# Fitting a helical minibinder to an SseB N-terminal domain-containing protein

A protein surface that mixes hydrocarbon with charge poses two problems at once. Its nonpolar side chains favor being covered, while its carboxylates and exposed backbone groups give up water at a cost unless they find new partners. The site considered here, on an SseB protein N-terminal domain-containing protein from Actinomycetes, is such a surface, with leucine-rich helices and a strand lying beside acidic loops.

The target sequence is: MTDDANDGTTRAGNALHRLALDHDDSAALGALATSDVLVPDVSDPARDNGDARVVRLPVAEQPDGQQFVPTFTSERRLVDALPSVGRYRRVPLAALLRTWPAGDLMLAVDPGTEEGITLPAEGVRALAALAD

The starting binder, 87 residues long, is: SRFRSILAFAKRELEKIKASGKDSKRFERLIKRLEKSIEKYERMVKQFEAQEAAGEGSEPGAVTKKDLAAALVKILIIIGAMMELLN

All structures and outcomes here are computed predictions, and real binding may differ.

At the start, binder helix 3 supplies most of the interface. Its V73 sits against target L29, L119, A126 and L127, while A69, A70, L72 and K66 cover target A126 and L130. Farther along, binder K74 pairs with target D24, L76 meets target P120, and I77 and I78 lie against target H23. From helices 1 and 2, binder R2 and R33 form salt bridges with target E122 and D22, respectively.

Each mutant is made from, and compared with, the best design so far, called the template. All substitutions are in the binder.

## R2Y and V73M

With R2Y and V73M together, predicted affinity falls sharply. Tyrosine removes the charge that pairs binder R2 with target E122, and methionine puts a longer chain where V73 nestles among target L29, L119, A126 and L127. The mutant cannot be placed reliably on the target, so its contacts are unknown. Lost charge pairing, crowding or both could be responsible.

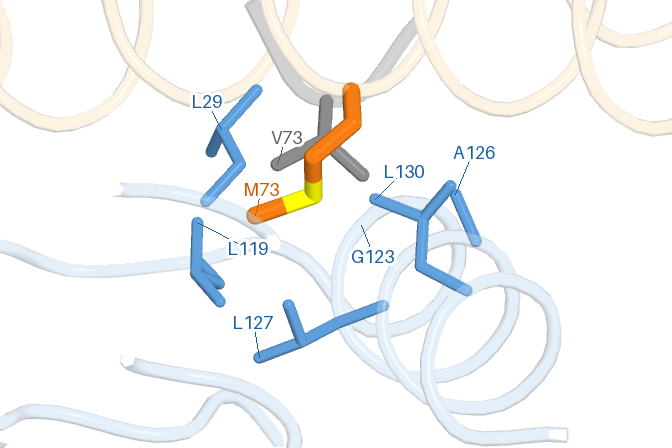
V73M near target L29, L119, A126 and L127, with the old side chain gray, the new one orange and target residues blue. Dashes in these pictures mark polar contacts in a single prediction; the text counts only contacts that most of the models share.

## I77M and E84S

Combining I77M with E84S brings a large fall in predicted affinity. Binder I77 lies against target H23 and I117; methionine keeps I117 but trades H23 for L19. Binder position 84 has no stable partner before or after. Suspicion therefore rests on exchanging a branched side chain for a flexible one at 77, although this pair does not isolate it.

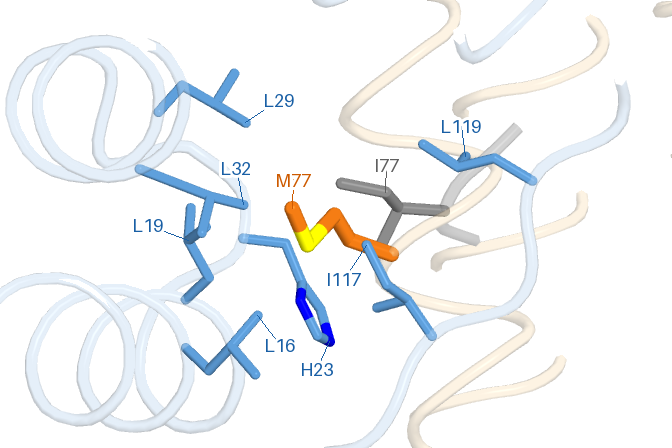
I77M among target L19, H23, I117 and L119.

## L76I and A81L

The mutant carrying L76I and A81L falls far below the template in predicted affinity. In the template, binder L76 rests on target P120 and A81 only grazes target H23. Isoleucine moves a branch closer to the backbone, and leucine adds bulk at 81. Either might disturb the seating of helix 3, but no dependable bound arrangement emerges to show how.

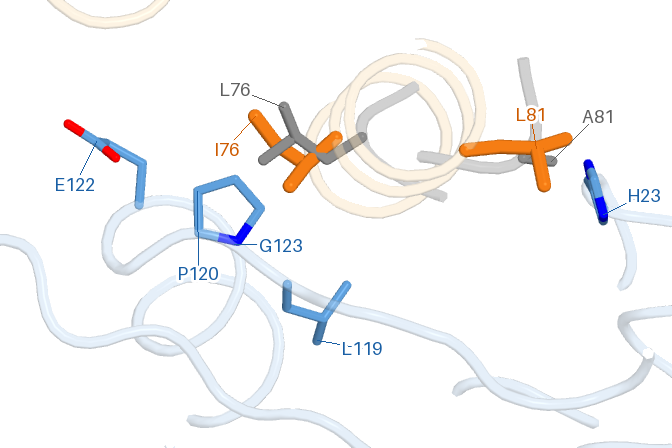
L76I and A81L with target H23, L119, P120 and E122.

## K74T and N87Q

Predicted affinity rises greatly with K74T and N87Q. Binder K74 forms a salt bridge with target D24, hydrogen-bonds to S26 and touches L29. The shorter threonine instead hydrogen-bonds to the backbone of target H23 and fits against H23 and D24. At the binder's end, Q87 brushes target Q62 and P63, where asparagine has no lasting contact.

Threonine seems the likelier contributor, perhaps because a short side chain loses less freedom on binding than lysine does, but the substitutions are not tested separately. Both enter the template.

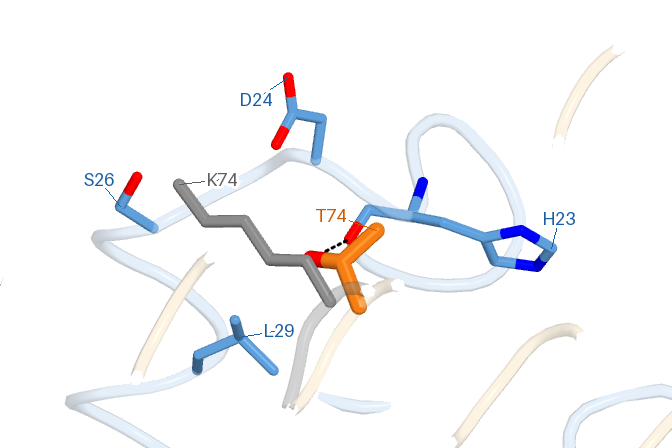
K74T beside target H23, D24, S26 and L29.

## L30Y

L30Y leaves predicted affinity essentially unchanged. Leucine at this helix 2 position only skims target H23, and tyrosine does the same. The ring and hydroxyl find no new partner on the target, and the template keeps leucine.

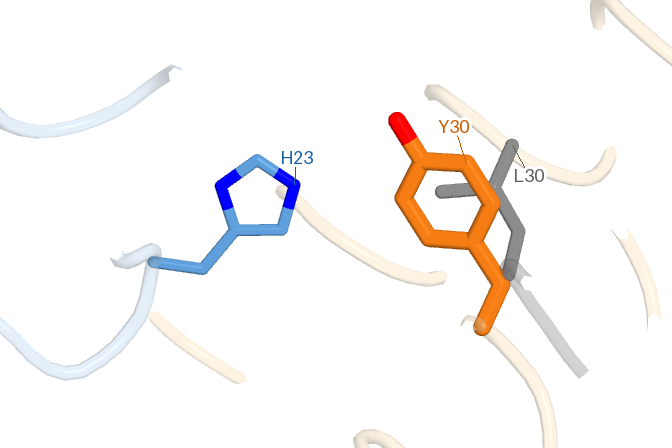
L30Y near target H23.

## K66G and I77E

Introducing K66G and I77E makes predicted affinity fall steeply. In the current template, binder K66 hydrogen-bonds to the backbone of target D132, and I77 contacts target I117 and L119. The mutant's placement is too uncertain to interpret. Glutamate would bring a charge against nonpolar side chains, while glycine removes the lysine's bond and may loosen the helix, so both are plausible liabilities.

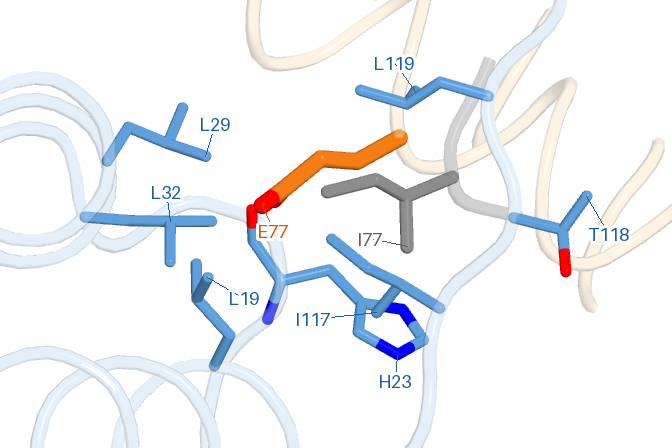
I77E, with the mutant laid onto the earlier design's pose, near target H23, L29, I117 and L119.

## E84Q

Predicted affinity holds about level with E84Q. Neither glutamate nor glutamine at this helix 3 position keeps a contact with the target, which probably explains why removing the charge matters little. The substitution is not retained.

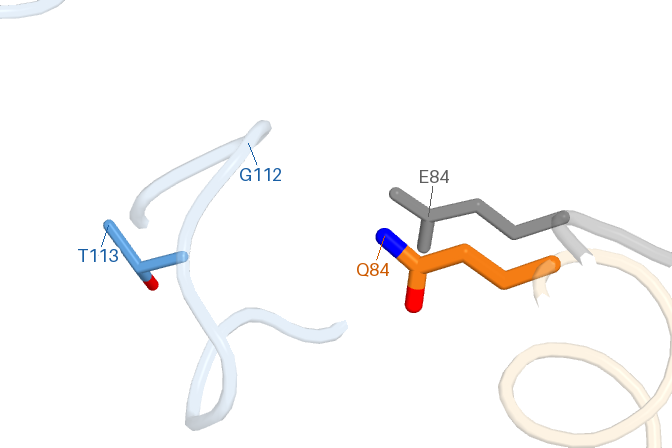
E84Q with target G112 and T113.

## E13Q and R33E

E13Q and R33E together produce a rise in predicted affinity. Binder R33, paired with target D22 in the starting design, makes only glancing contact with target A20 and H23 in the current template. Glutamate in its place hydrogen-bonds to H23, whose imidazole can be a good partner for a carboxylate. Binder position 13, on helix 1, has no steady contact in either form.

The new bond is the most visible explanation, though an indirect contribution from E13Q remains possible. Both substitutions are carried forward.

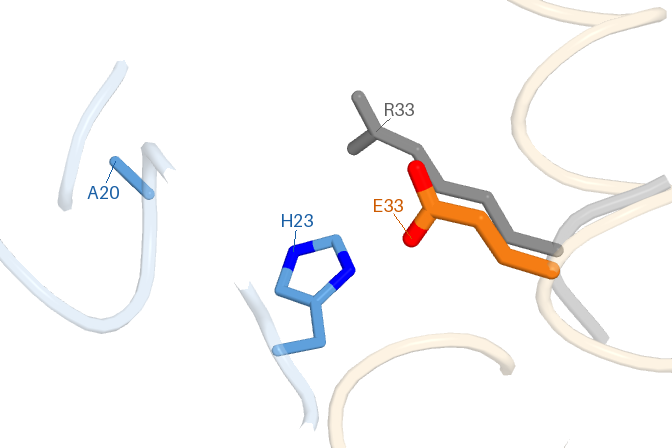
R33E beside target A20 and H23.

## K66W

On its own, K66W causes a large fall in predicted affinity. The flexible lysine that reaches the backbone of target D132 gives way to a broad, rigid ring system. Tryptophan may be hard to accommodate in this template, but without a trustworthy model of the complex the cause stays open.

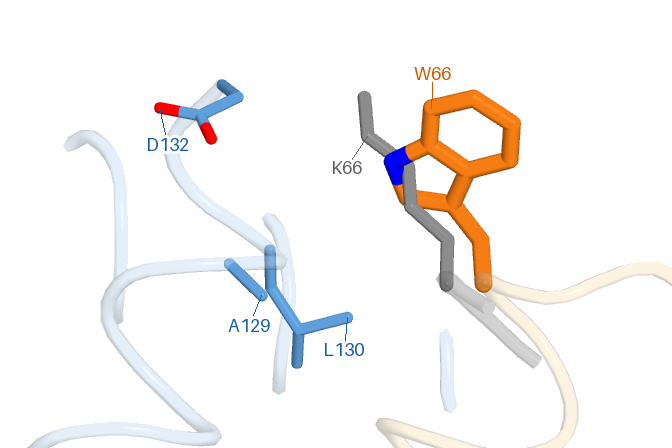
K66W near target A129, L130 and D132.

## L76E

With L76E, predicted affinity falls a long way. Leucine covers target P120, whereas glutamate touches and hydrogen-bonds to target H23 as the binder shifts. Binder A69 loses target A126, and binder V73 loses target L119. A charge appears poorly suited to the nonpolar proline ring, and the new hydrogen bond seems unable to repay the lost packing.

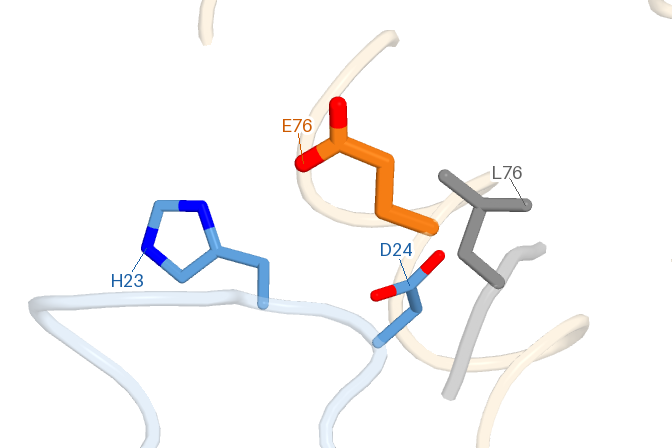
L76E, with the old binder laid onto the new pose, beside target H23 and D24.

## K40Y and V73I

Predicted affinity falls heavily when K40Y accompanies V73I. On helix 2, binder K40 forms a salt bridge with target D24, while tyrosine finds no stable partner. Isoleucine at 73 keeps the valine's contacts and adds target L130. Binder K66 also gains L130, but binder L72 loses target A126.

The missing salt bridge could explain the result, as could a helix nudged by the larger side chain. A longer list of hydrophobic neighbors does not guarantee a better fit.

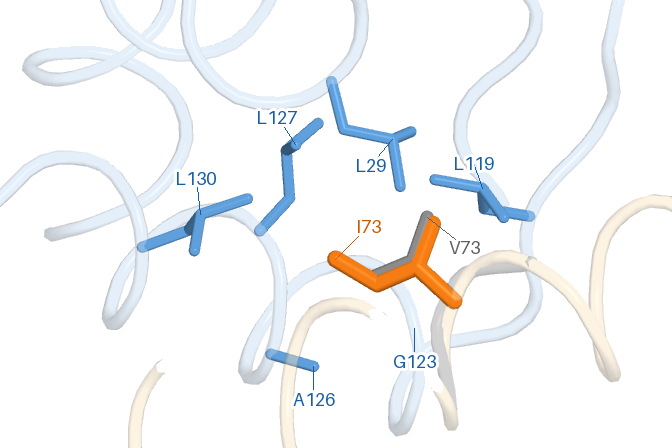
V73I among target L29, L119, A126, L127 and L130.

## V73I and L76R

Pairing V73I with L76R gives a steep fall in predicted affinity. The binder adopts a different orientation: position 73 leaves its hydrophobic cluster for target H23, and position 76 leaves target P120 to form a salt bridge with D24. Arginine may favor this acidic partner at the expense of the original packing, although its effect cannot be separated from that of V73I.

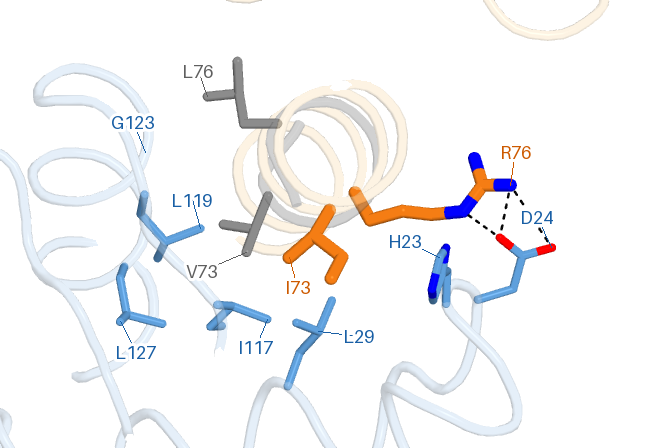
V73I and L76R with target H23, D24, L29 and L119.

## E33V and K40R

For E33V with K40R, predicted affinity falls. Arginine preserves the salt bridge from binder position 40 to target D24, but valine cannot replace the hydrogen bond from binder E33 to target H23. Binder I77 also loses touch with H23. These changes suggest a weaker hold on the histidine, without ruling out a cost from arginine.

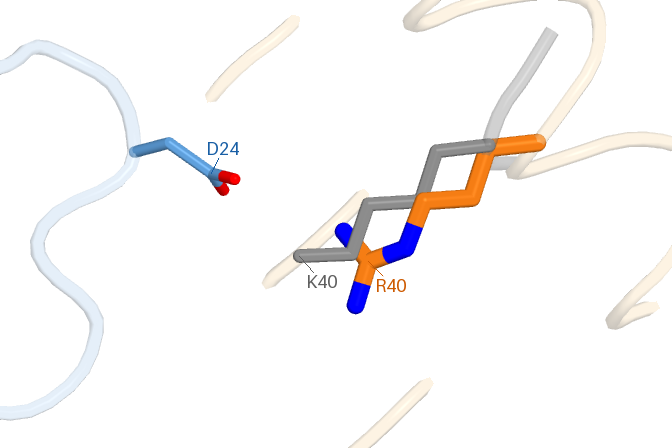
K40R beside target D24.

## A81K

Predicted affinity rises with A81K. Alanine has no persistent target contact in this template, whereas lysine reaches a target loop and hydrogen-bonds to the backbone of E114 and G116. Binder K66 also settles against target L130.

This lone substitution earns the credit and joins the template. The likely reason is that lysine has the length to reach the loop and an ammonium group suited to backbone carbonyls.

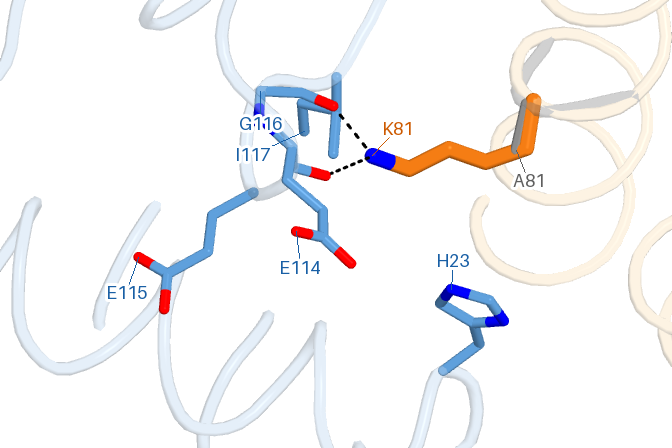
A81K near target E114, E115, G116 and I117.

## A70G

A70G makes no appreciable difference to predicted affinity. Binder A70 lies against target L130, while glycine only brushes L29 and L130, and binder K66 loses its L130 contact. This part of the packing seems to contribute little. The template retains alanine.

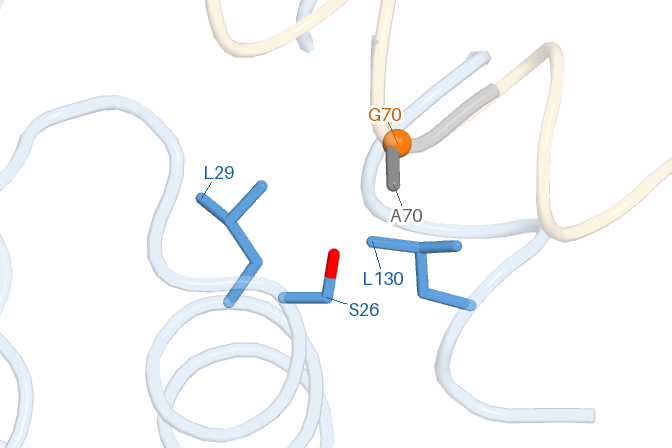
A70G with target S26, L29 and L130.

## E33T and K66W

The combination of E33T and K66W makes predicted affinity fall. Tryptophan keeps the lysine's contact with target L130, adds S26 and hydrogen-bonds to the L130 backbone. Threonine, however, loses the bond to target H23, while binder I77 parts from H23 and binder L72 from target E122.

The losses at H23 echo the mutant containing E33V. Still, K66W alone is unfavorable in an earlier template, so either substitution could contribute.

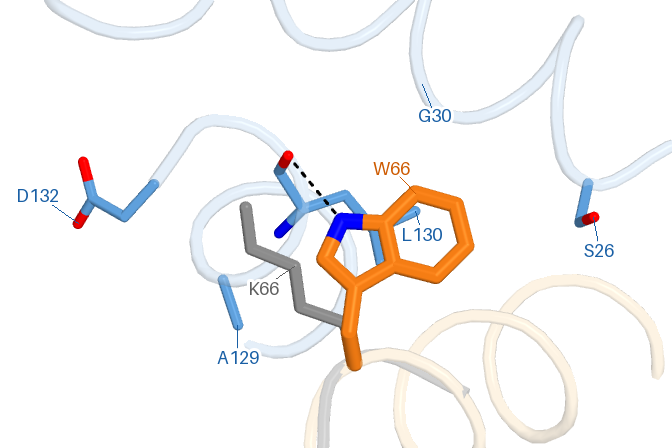
K66W beside target S26, A129, L130 and D132.

## The resulting design

The best design carries E13Q, R33E, K74T, A81K and N87Q. Its predicted affinity is far above that of the start, and its interface is modelled with confidence.

Its sequence is: SRFRSILAFAKRQLEKIKASGKDSKRFERLIKELEKSIEKYERMVKQFEAQEAAGEGSEPGAVTKKDLAAALVTILIIIGKMMELLQ

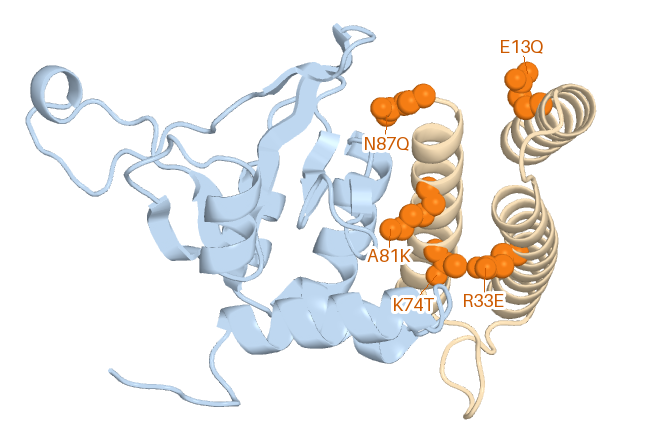
The whole final complex, with the target pale blue, the binder pale orange and side chains that differ from the start as orange spheres.

## What this target wants from a binder

The predictions favor a closely fitted nonpolar face on binder helix 3: valine at 73 against target L29, L119, A126 and L127, leucine at 76 on target P120, and isoleucine at 77 against target H23 and I117. Binder A69, A70, L72 and I78 extend that face, with glycine tolerated at 70.

Around it, the favored designs place polar groups within reach of specific partners. Binder T74 bonds to the backbone of target H23, binder E33 bonds to the same histidine, and binder K81 reaches the backbone of target E114 and G116. Positive side chains at binder positions 2 and 40 pair with target E122 and D24, and lysine remains the preferred residue at 66.

The predictions argue against charge at binder position 76 and tryptophan at 66. On the less certain evidence of paired substitutions, they also discourage enlarging 73, reshaping or charging 77, and removing the polar partners of target H23 and D24. The changes tried at binder positions 30 and 84, which scarcely engage the target, offer no predicted gain.